# Shaping an antibody Fv against a bacterial monooxygenase

Target, a bacterial antibiotic biosynthesis monooxygenase: MIEAVSKLFAKEDKIEDLISVFKEMVEPTKKEKGYILYEMYQDKDNPSVLIVLEQWESKEDFDAHCSSEHFYRIVPQMLACMDKESEVNICHRVA

Starting Fv: VH: QVQLVQSGAEVKKPGASVKVSCKASGYNIELYAMNWMRQAPGQGLEWMGWILKREDATTYADKFQGRVTFTLDTSISTAYMELSRLRSDDTAVYYCARALNFPLFFIPAKWGQGTLVTVSS VL: DVVMTQSPLSLPVTLGQPASISCRSSQSVLSLGGVNFLHWYLQKPGQSPQLLIYLASLQDWGVPDRFSGSGSGTDFTLKISRVEAEDVGVYYCMQSLHEPYTFGQGTKLEIK

In silico complex, binder last:
């Protein structure tokens, strides 16, 4: 199982655009082999900070997601909304 | 803050090998592709390939296939480029560069300071 | 190999004036997903290259707003709205759609 946590930093005037573009990623991602979880959360105290939680059955499935047609099409649109480089952590559940 | 610090300049004879190191800090070296480029004196830039540990994948430009090897030592966050059977036209500054945020784009973004390799008889 | 051709190769500019650099590729760098894998770098004197623009039009973080990129397919432009002294150096376009990735020959920007 692969678990990933991503922290995204939106430009202040692009917060809603980033959320909207991410929503386009959700439905194609749910159809992928090995999909378990793919969700975005907004920090209540800092609305420009968005957190993506992902779970995939295997490393191979996660890698396939990162090379998918929808990933290549949508990720550049997400990058256009961001103020700086995201923080990505590959994790495992401990509790 | 992402930093890439490369090993010092080297002088080699034709037929020898050189191994250039690139020590990474400020990120996990396993998660982003590491590109290698070179620049001959007074010339433009030439891409040599990349290595990505997470995918256990390596790509070499055809020109260097069979002479170049990329490796990583993740325990010390260091990438290596080894070029064998050196020729005088291998004289260049060699650069490592970490790819942008999403490793599948493989776009060189954060560059090391460069390592001059001089091949002379 | 995809050939990247820059124009002009030498670009003397008066401080405060605009500058424009053209880059043409021998093959399209537009992916099937509609993304242009075309990037711009600046190599200041005695320094490593630094990324300015990626995917044709996106500024890298910390790059001044006076730098902009445009174009699609085989024809791309980097513009500097008002040249400053710190903009001196060699500009390279680079494509990363077709292996091997290839750079343009460079455009040397100087203050006249």
């Amino acid at each position: 199982m692969i678990e990933a946590v991503s922290k995204l930093f939106a430009k202040e005037d692009k917060i809603e655009d980033l959320i909207s573009v991410f929503k386009e990623m959700v439905e194609p991602t749910k159809k992928e082999k090995g999909y378990i979880l793919y969700e975005m959360y907004q920090d209540k105290d800092n609305p420009s900070v968005l957190i993506v939680l992902e779970q995939w059955e295997s490393k191979e499935d996660f890698d396939a997601h990162c090379s998918s047609e929808h990933f290549y099409r949508i990720v550049p649109q997400m990058l256009a909304c961001m103020d700086k480089e995201s923080e990505v952590n590959i994790c495992h559940r401990v509790a | 803050q992402v930093q890439l610090v490369q090993s010092g300049a080297e002088v080699k004879k034709p037929g020898a090998s050189v191994k250039v190191s690139c020590k990474a800090s400020g990120y996990n070296i396993e998660l982003y592709a590491m590109n290698w480029m070179r620049q001959a004196p007074g010339q433009g830039l030439e891409w040599m390939g990349w290595i990505l540990k997470r995918e256990d994948a390596t790509t070499y430009a055809d020109k260097f296939q069979g002479r170049v090897t990329f490796t990583l030592d993740t325990s010390i966050s260091t990438a290596y480029m080894e070029l064998s059977r050196l020729r005088s036209d291998d004289t260049a500054v060699y650069y490592c560069a970490r790819a942008l945020n999403f490793p599948l784009f493989f776009i060189p973004a954060k560059w090391g300071q460069g390592t001059l390799v001089t091949v002379s008889s | 190999d995809v050939v990247m051709t820059q124009s002009p190769l030498s670009l003397p500019v008066t401080l405060g004036q605009p500058a424009s650099i053209s880059c043409r590729s021998s093959q399209s760098v537009l992916s099937l997903g509609g993304v242009n894998f075309l990037h711009w770098y600046l190599q200041k004197p005695g320094q490593s290259p630094q990324l300015l623009i990626y995917l044709a039009s996106l500024q890298d973080w910390g790059v001044p707003d006076r730098f902009s990129g445009s174009g699609s397919g085989t024809d791309f432009t980097l513009k500097i709205s008002r040249v400053e002294a710190e903009d001196v150096g060699v500009y390279y376009c680079m494509q990363s759609l077709h292996e091997p990735y290839t750079f343009g020959q460079g455009t040397k920007l100087e203050i006249k």

The site spans a helical face between Lys59 and Ala80, a loop from Met82 to Ser86, and the strand residues Ile2, Val88 and Ile90. Target residues have no prefix, while H: and L: mark the binder's heavy and light chains, each numbered sequentially. All structures and effects on binding are computed, not measured. The starting Fv is the first running best.

## Design 1

L:Trp61 lies along Met82 to Glu85 and hydrogen-bonds to the backbones of Met82 and Asp83. What is the expected effect of tyrosine in its place?

Prediction: Binding is expected to change little, and tryptophan stays. Tyrosine covers Asp83 to Glu85 and bonds to the Lys84 backbone, suggesting that either aromatic hydrogen-bond donor suits this loop.

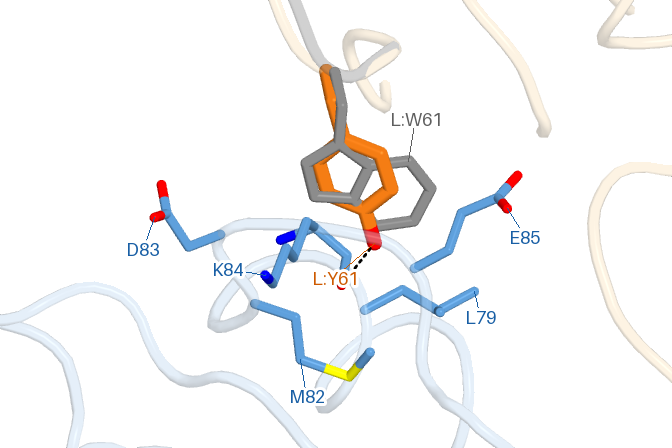
Tyrosine (orange) in place of L:Trp61 (gray), beside target residues Leu79 and Met82 to Glu85 (blue). Only one of the repeated predictions is pictured each time, with dashes for its possible hydrogen bonds; some don't hold up in repeat predictions, and the text doesn't count them.

## Design 2

H:Leu104 touches Cys66, L:Leu58 touches Ala80, and L:Trp61 lines the loop. Do aspartate, tryptophan and glutamate in their respective places strengthen the binder's hold?

Prediction: No, predicted binding weakens, and none is kept. The new side chains cannot be placed reliably, so contacts do not explain the loss.

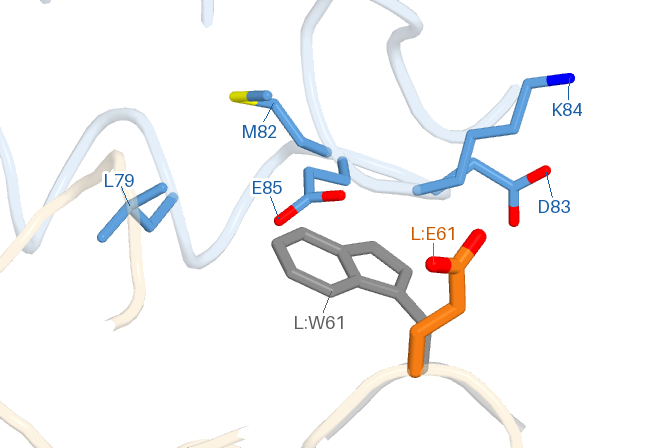
Glutamate in place of L:Trp61, overlaid on the earlier pose near Met82 to Glu85.

## Design 3

H:Leu104 meets Cys66, L:Phe37 meets Tyr72, and L:Trp61 meets the loop. Is binding tighter or looser with histidine, tyrosine and arginine in their respective places?

Prediction: Looser in the model, so the running best stands. The pose is uncertain, and no single replacement can be blamed.

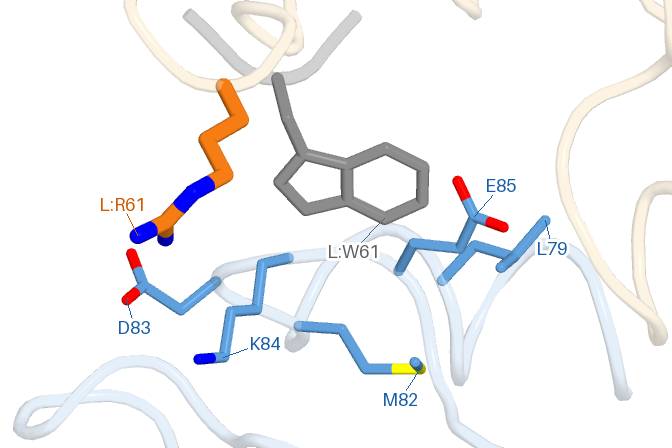
Arginine in place of L:Trp61, near Met82 to Glu85.

## Design 4

L:Ser31 makes no lasting target contact. Is histidine in its place likely to reinforce the interaction?

Prediction: Yes, a large gain is predicted, and this becomes the running best. Histidine rests against Tyr72, and neighboring L:Leu32 now reaches Glu69 and Tyr72. Elsewhere, H:Asn101 gains a backbone hydrogen bond to Glu85, while L:Trp61 loses its bond to Asp83. The ring probably fills space beside Tyr72 that serine is too small to occupy.

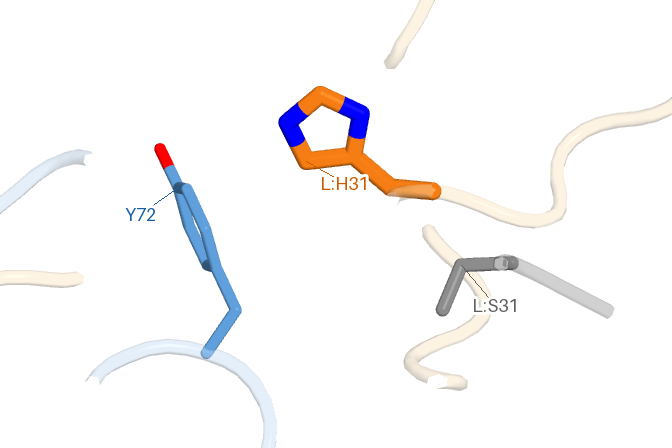
Histidine in place of L:Ser31, beside Tyr72.

## Design 5

H:Glu55 forms a salt bridge with Lys59 near the like-charged Asp63, H:Leu100 grazes Glu85, and L:Leu32 contacts Glu69 and Tyr72. What follows for binding from glutamine in place of H:Glu55 and tyrosine in place of both leucines?

Prediction: Reduced binding is expected, and the set is dropped. H:Gln55 only skims Lys59 and Asp63, H:Tyr100 leans on Glu85, and L:Tyr32 hydrogen-bonds to the Ser67 backbone. H:Asn101 loses its contacts with Glu85 and Ser86, which may contribute, but the replacements' effects cannot be separated.

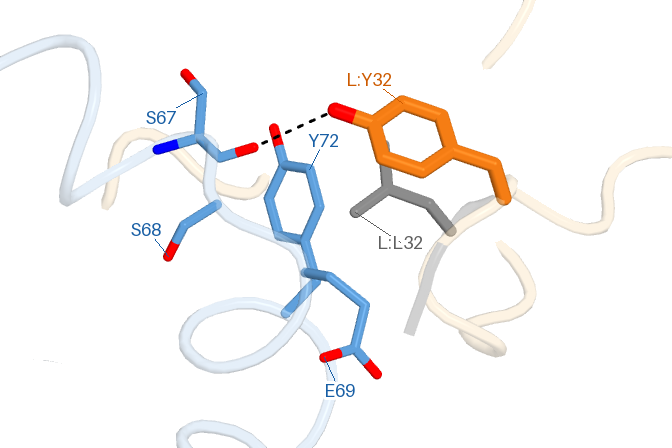
Tyrosine in place of L:Leu32, near Ser67, Glu69 and Tyr72.

## Design 6

In the running best, H:Arg54 only brushes Ile90. What effect is expected from tryptophan in its place?

Prediction: It is expected to enhance binding and is carried forward. Tryptophan nestles against Lys59, Phe62 and Ile90, with a hydrogen bond to Asp63 and a backbone one to Lys59. H:Leu31 and H:Phe102 also reach Ile90, though H:Asn101 lets go of the loop. The broad indole probably suits this patch by covering nonpolar surface while offering a polar NH.

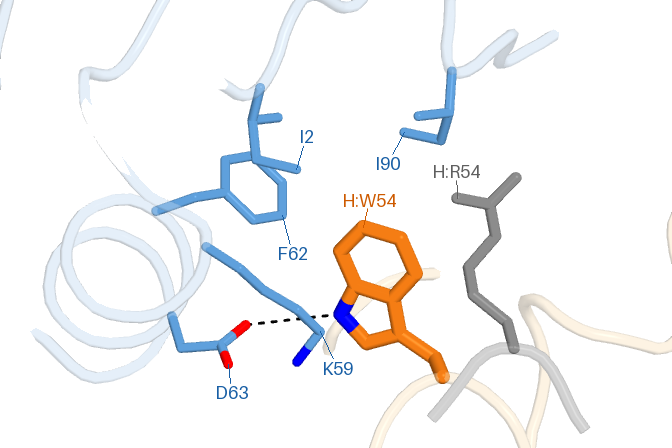
Tryptophan in place of H:Arg54, among Lys59, Phe62, Asp63 and Ile90.

## Design 7

H:Trp54 now engages Lys59, Phe62, Asp63 and Ile90. Does serine in its place strengthen the hold?

Prediction: No, computed binding gets weaker, so tryptophan remains. Serine scarcely reaches Lys59, and H:Phe102 parts from Val88 and Ile90. Renewed loop contacts from H:Asn101 apparently cannot make up for the missing ring.

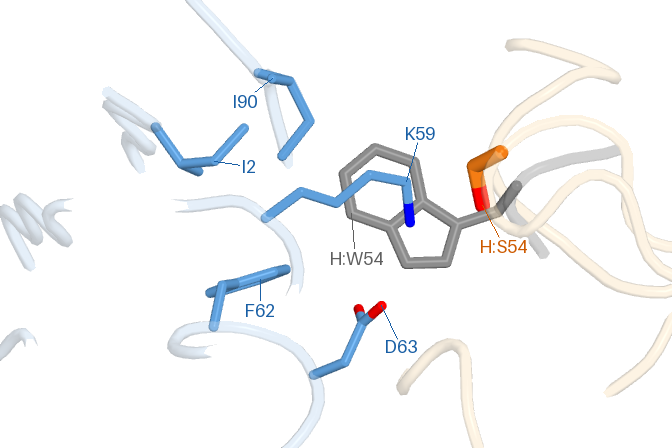
Serine in place of H:Trp54, near Lys59, Phe62, Asp63 and Ile90.

## Design 8

L:Leu32 sits against Glu69 and Tyr72. Tighter or looser binding with isoleucine in its place?

Prediction: Neither, really, as modelled, and leucine stays. Isoleucine retains only Tyr72, which suggests that the Glu69 contact adds little.

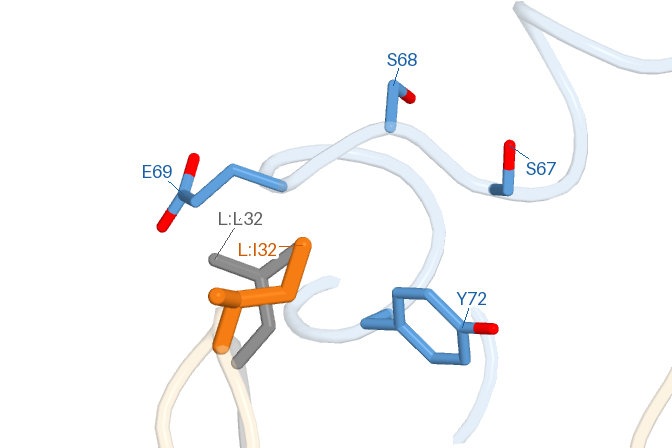
Isoleucine in place of L:Leu32, near Glu69 and Tyr72.

## Design 9

H:Glu55 pairs with Lys59 but lies close to the negative Asp63. Is threonine in its place likely to reinforce the interaction?

Prediction: No, predicted binding is left about as is, and glutamate stays. Threonine hardly meets either residue, so losing an attraction may be offset by relieving a repulsion.

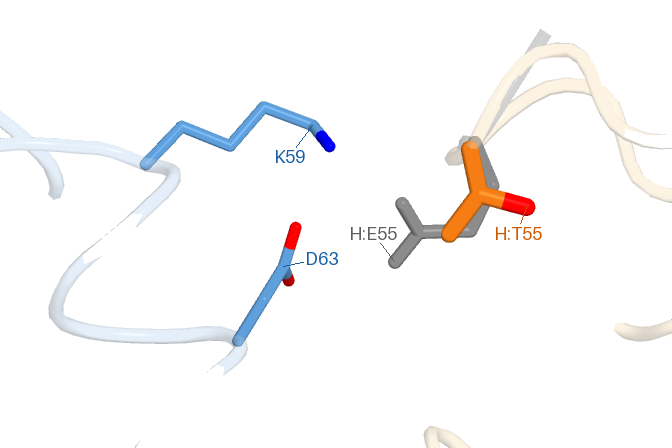
Threonine in place of H:Glu55, near Lys59 and Asp63.

## Design 10

H:Phe102 presses against Phe62, Val88 and Ile90. What is the consequence of valine in its place?

Prediction: Essentially unaltered binding is expected, so phenylalanine is retained. Valine contacts Phe71, Val75 and Leu79 instead, and H:Asn101 returns to the loop. One hydrophobic patch seems able to stand in for the other.

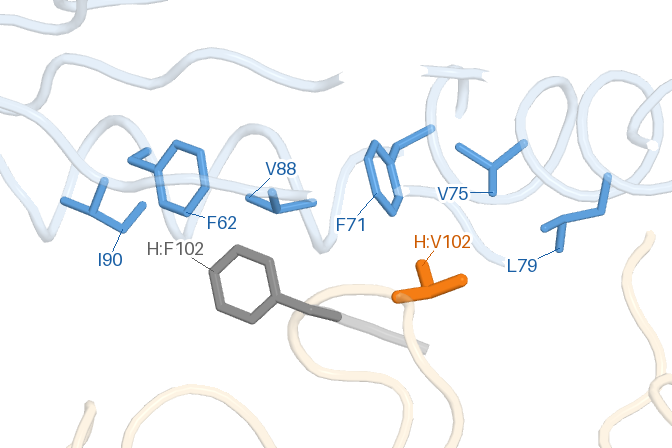
Valine in place of H:Phe102, with Phe62, Phe71, Val75, Leu79, Val88 and Ile90.

## Design 11

H:Arg98 forms a salt bridge with Glu85, H:Leu100 grazes that residue, and L:Leu32 touches Glu69 and Tyr72. What is expected from phenylalanine, arginine and proline in their respective places?

Prediction: They are expected to diminish binding and are not kept. H:Arg100 takes over the salt bridge, while H:Phe98 and L:Pro32 make no consistent contact. Lost packing on Tyr72 is one plausible cause, though no replacement is tested alone.

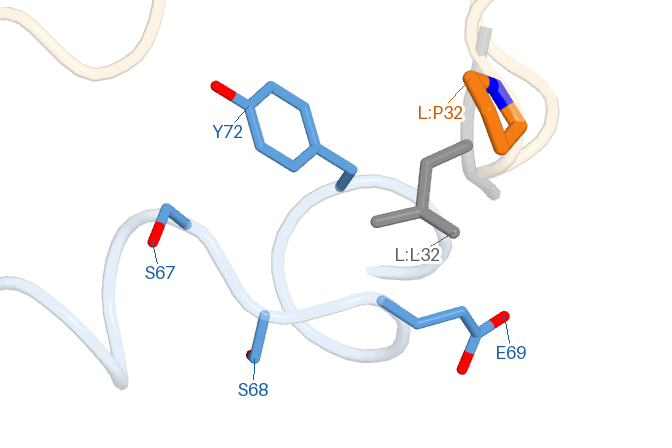
Proline in place of L:Leu32, near Glu69 and Tyr72.

## Design 12

H:Trp54 covers Lys59, Phe62 and Ile90 and bonds to Asp63. Does glutamate in its place strengthen the hold?

Prediction: No, modelled binding gets far weaker, and tryptophan stays. Glutamate merely skims Ile90, and H:Phe102 loses Val88 and Ile90. Like serine, glutamate lacks the ring, and its negative charge near Asp63 may explain the larger loss.

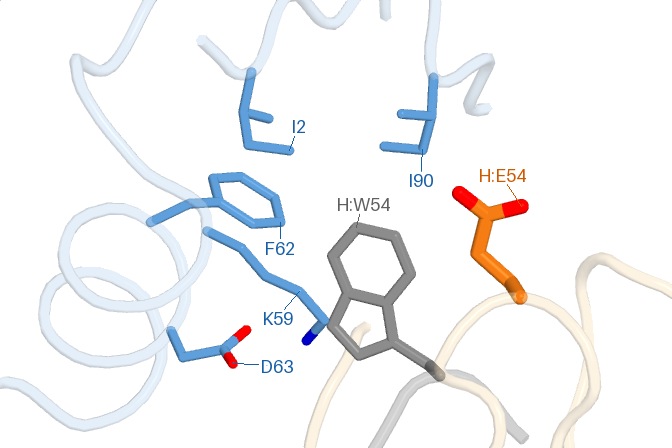
Glutamate in place of H:Trp54, near Lys59, Phe62, Asp63 and Ile90.

## Design 13

L:His31 rests on Tyr72. Tighter or looser binding with phenylalanine in its place?

Prediction: Neither is predicted, so histidine remains. Phenylalanine makes the same contact, implying that a ring matters more here than histidine's polar nitrogens.

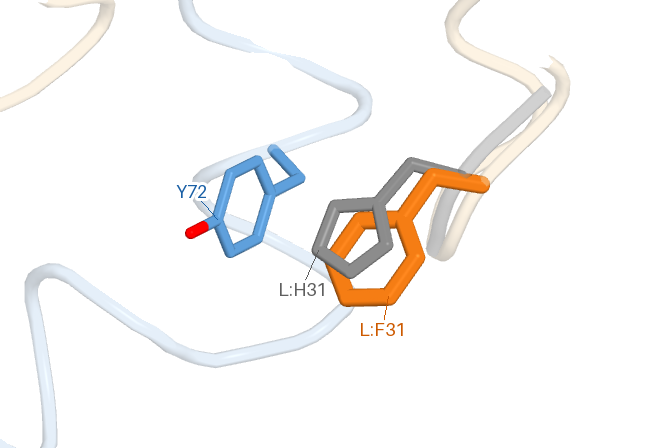
Phenylalanine in place of L:His31, beside Tyr72.

## Design 14

H:Leu104 now lies against Phe71 and Tyr72. Is aspartate in its place likely to reinforce the interaction?

Prediction: No, computed binding stays about level, and leucine is retained. Aspartate touches Tyr72 and hydrogen-bonds to it, while H:Phe105 picks up Phe71, perhaps compensating. This hints that the other replacements drive the loss in design 2, although the surrounding sequence differs.

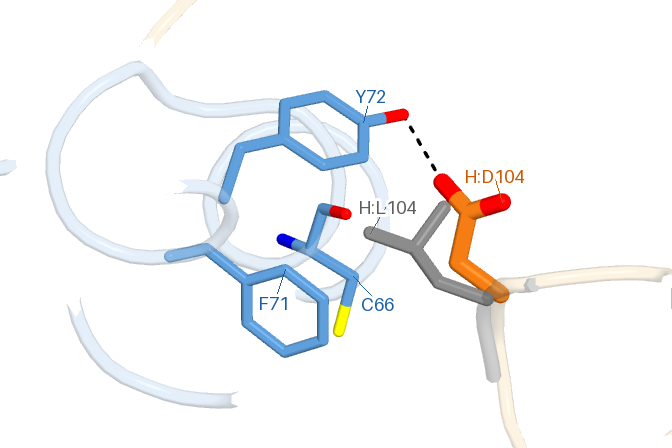
Aspartate in place of H:Leu104, near Cys66, Phe71 and Tyr72.

## Design 15

H:Pro103 contacts Cys66 and Phe71, while L:Gly34 and L:Asp60 have no stable target partner. What is the consequence of glycine, leucine and tyrosine in their respective places?

Prediction: Enhanced binding is expected, and all three are kept. L:Leu34 settles against Glu69, Tyr72 and Arg73, H:Gly103 makes only glancing contacts, and L:Tyr60 finds no steady partner. H:Phe102 leaves Phe62, Val88 and Ile90 for Phe71, Tyr72 and Val75. The added leucine packing or a more flexible heavy-chain loop could be responsible, but neither is isolated.

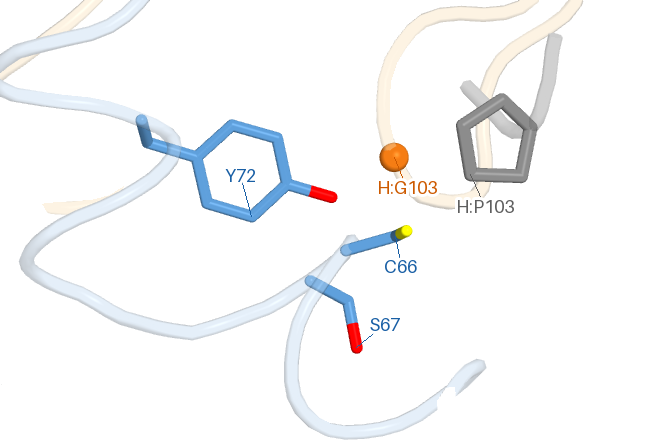
Glycine in place of H:Pro103, with the old binder overlaid on the new pose near Cys66, Ser67 and Tyr72.

## The overall best

Design 15 is the overall best: VH: QVQLVQSGAEVKKPGASVKVSCKASGYNIELYAMNWMRQAPGQGLEWMGWILKWEDATTYADKFQGRVTFTLDTSISTAYMELSRLRSDDTAVYYCARALNFGLFFIPAKWGQGTLVTVSS VL: DVVMTQSPLSLPVTLGQPASISCRSSQSVLHLGLVNFLHWYLQKPGQSPQLLIYLASLQYWGVPDRFSGSGSGTDFTLKISRVEAEDVGVYYCMQSLHEPYTFGQGTKLEIK

It carries H:Trp54, H:Gly103, L:His31, L:Leu34 and L:Tyr60. Its interface is confidently modelled, and its predicted binding is far better than that of the start.

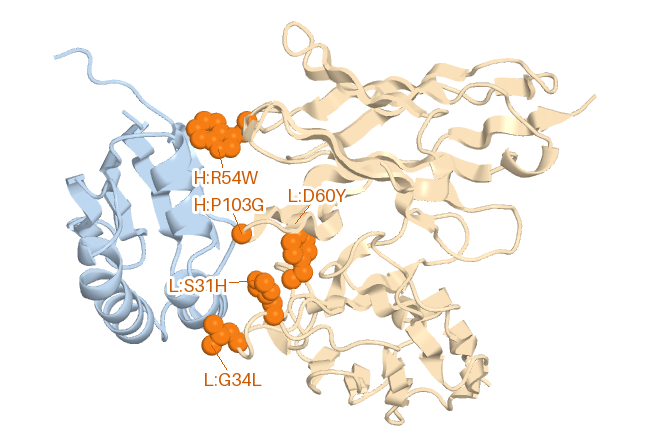
The final complex, with the target pale blue, the binder pale orange and side chains that differ from the start as orange spheres.

## What this target wants

The predictions favor two ring anchors: tryptophan at H:54, against Lys59, Phe62, Asp63 and Ile90, and histidine or phenylalanine at L:31, against Tyr72. In the best design, nonpolar side chains at L:32, L:34, L:35, L:37, H:102 and H:105 also surround Tyr72. The target's loop accepts tryptophan or tyrosine at L:61, and H:Arg98 supplies a positive partner for Glu85.

Threonine at H:55, valine at H:102, aspartate at H:104 and isoleucine at L:32 each appear tolerated. The predictions disfavor a small side chain at H:54 and, more strongly, an acidic one. Charged residues at L:61 and tyrosine or proline at L:32 also merit caution, though they appear only alongside other replacements.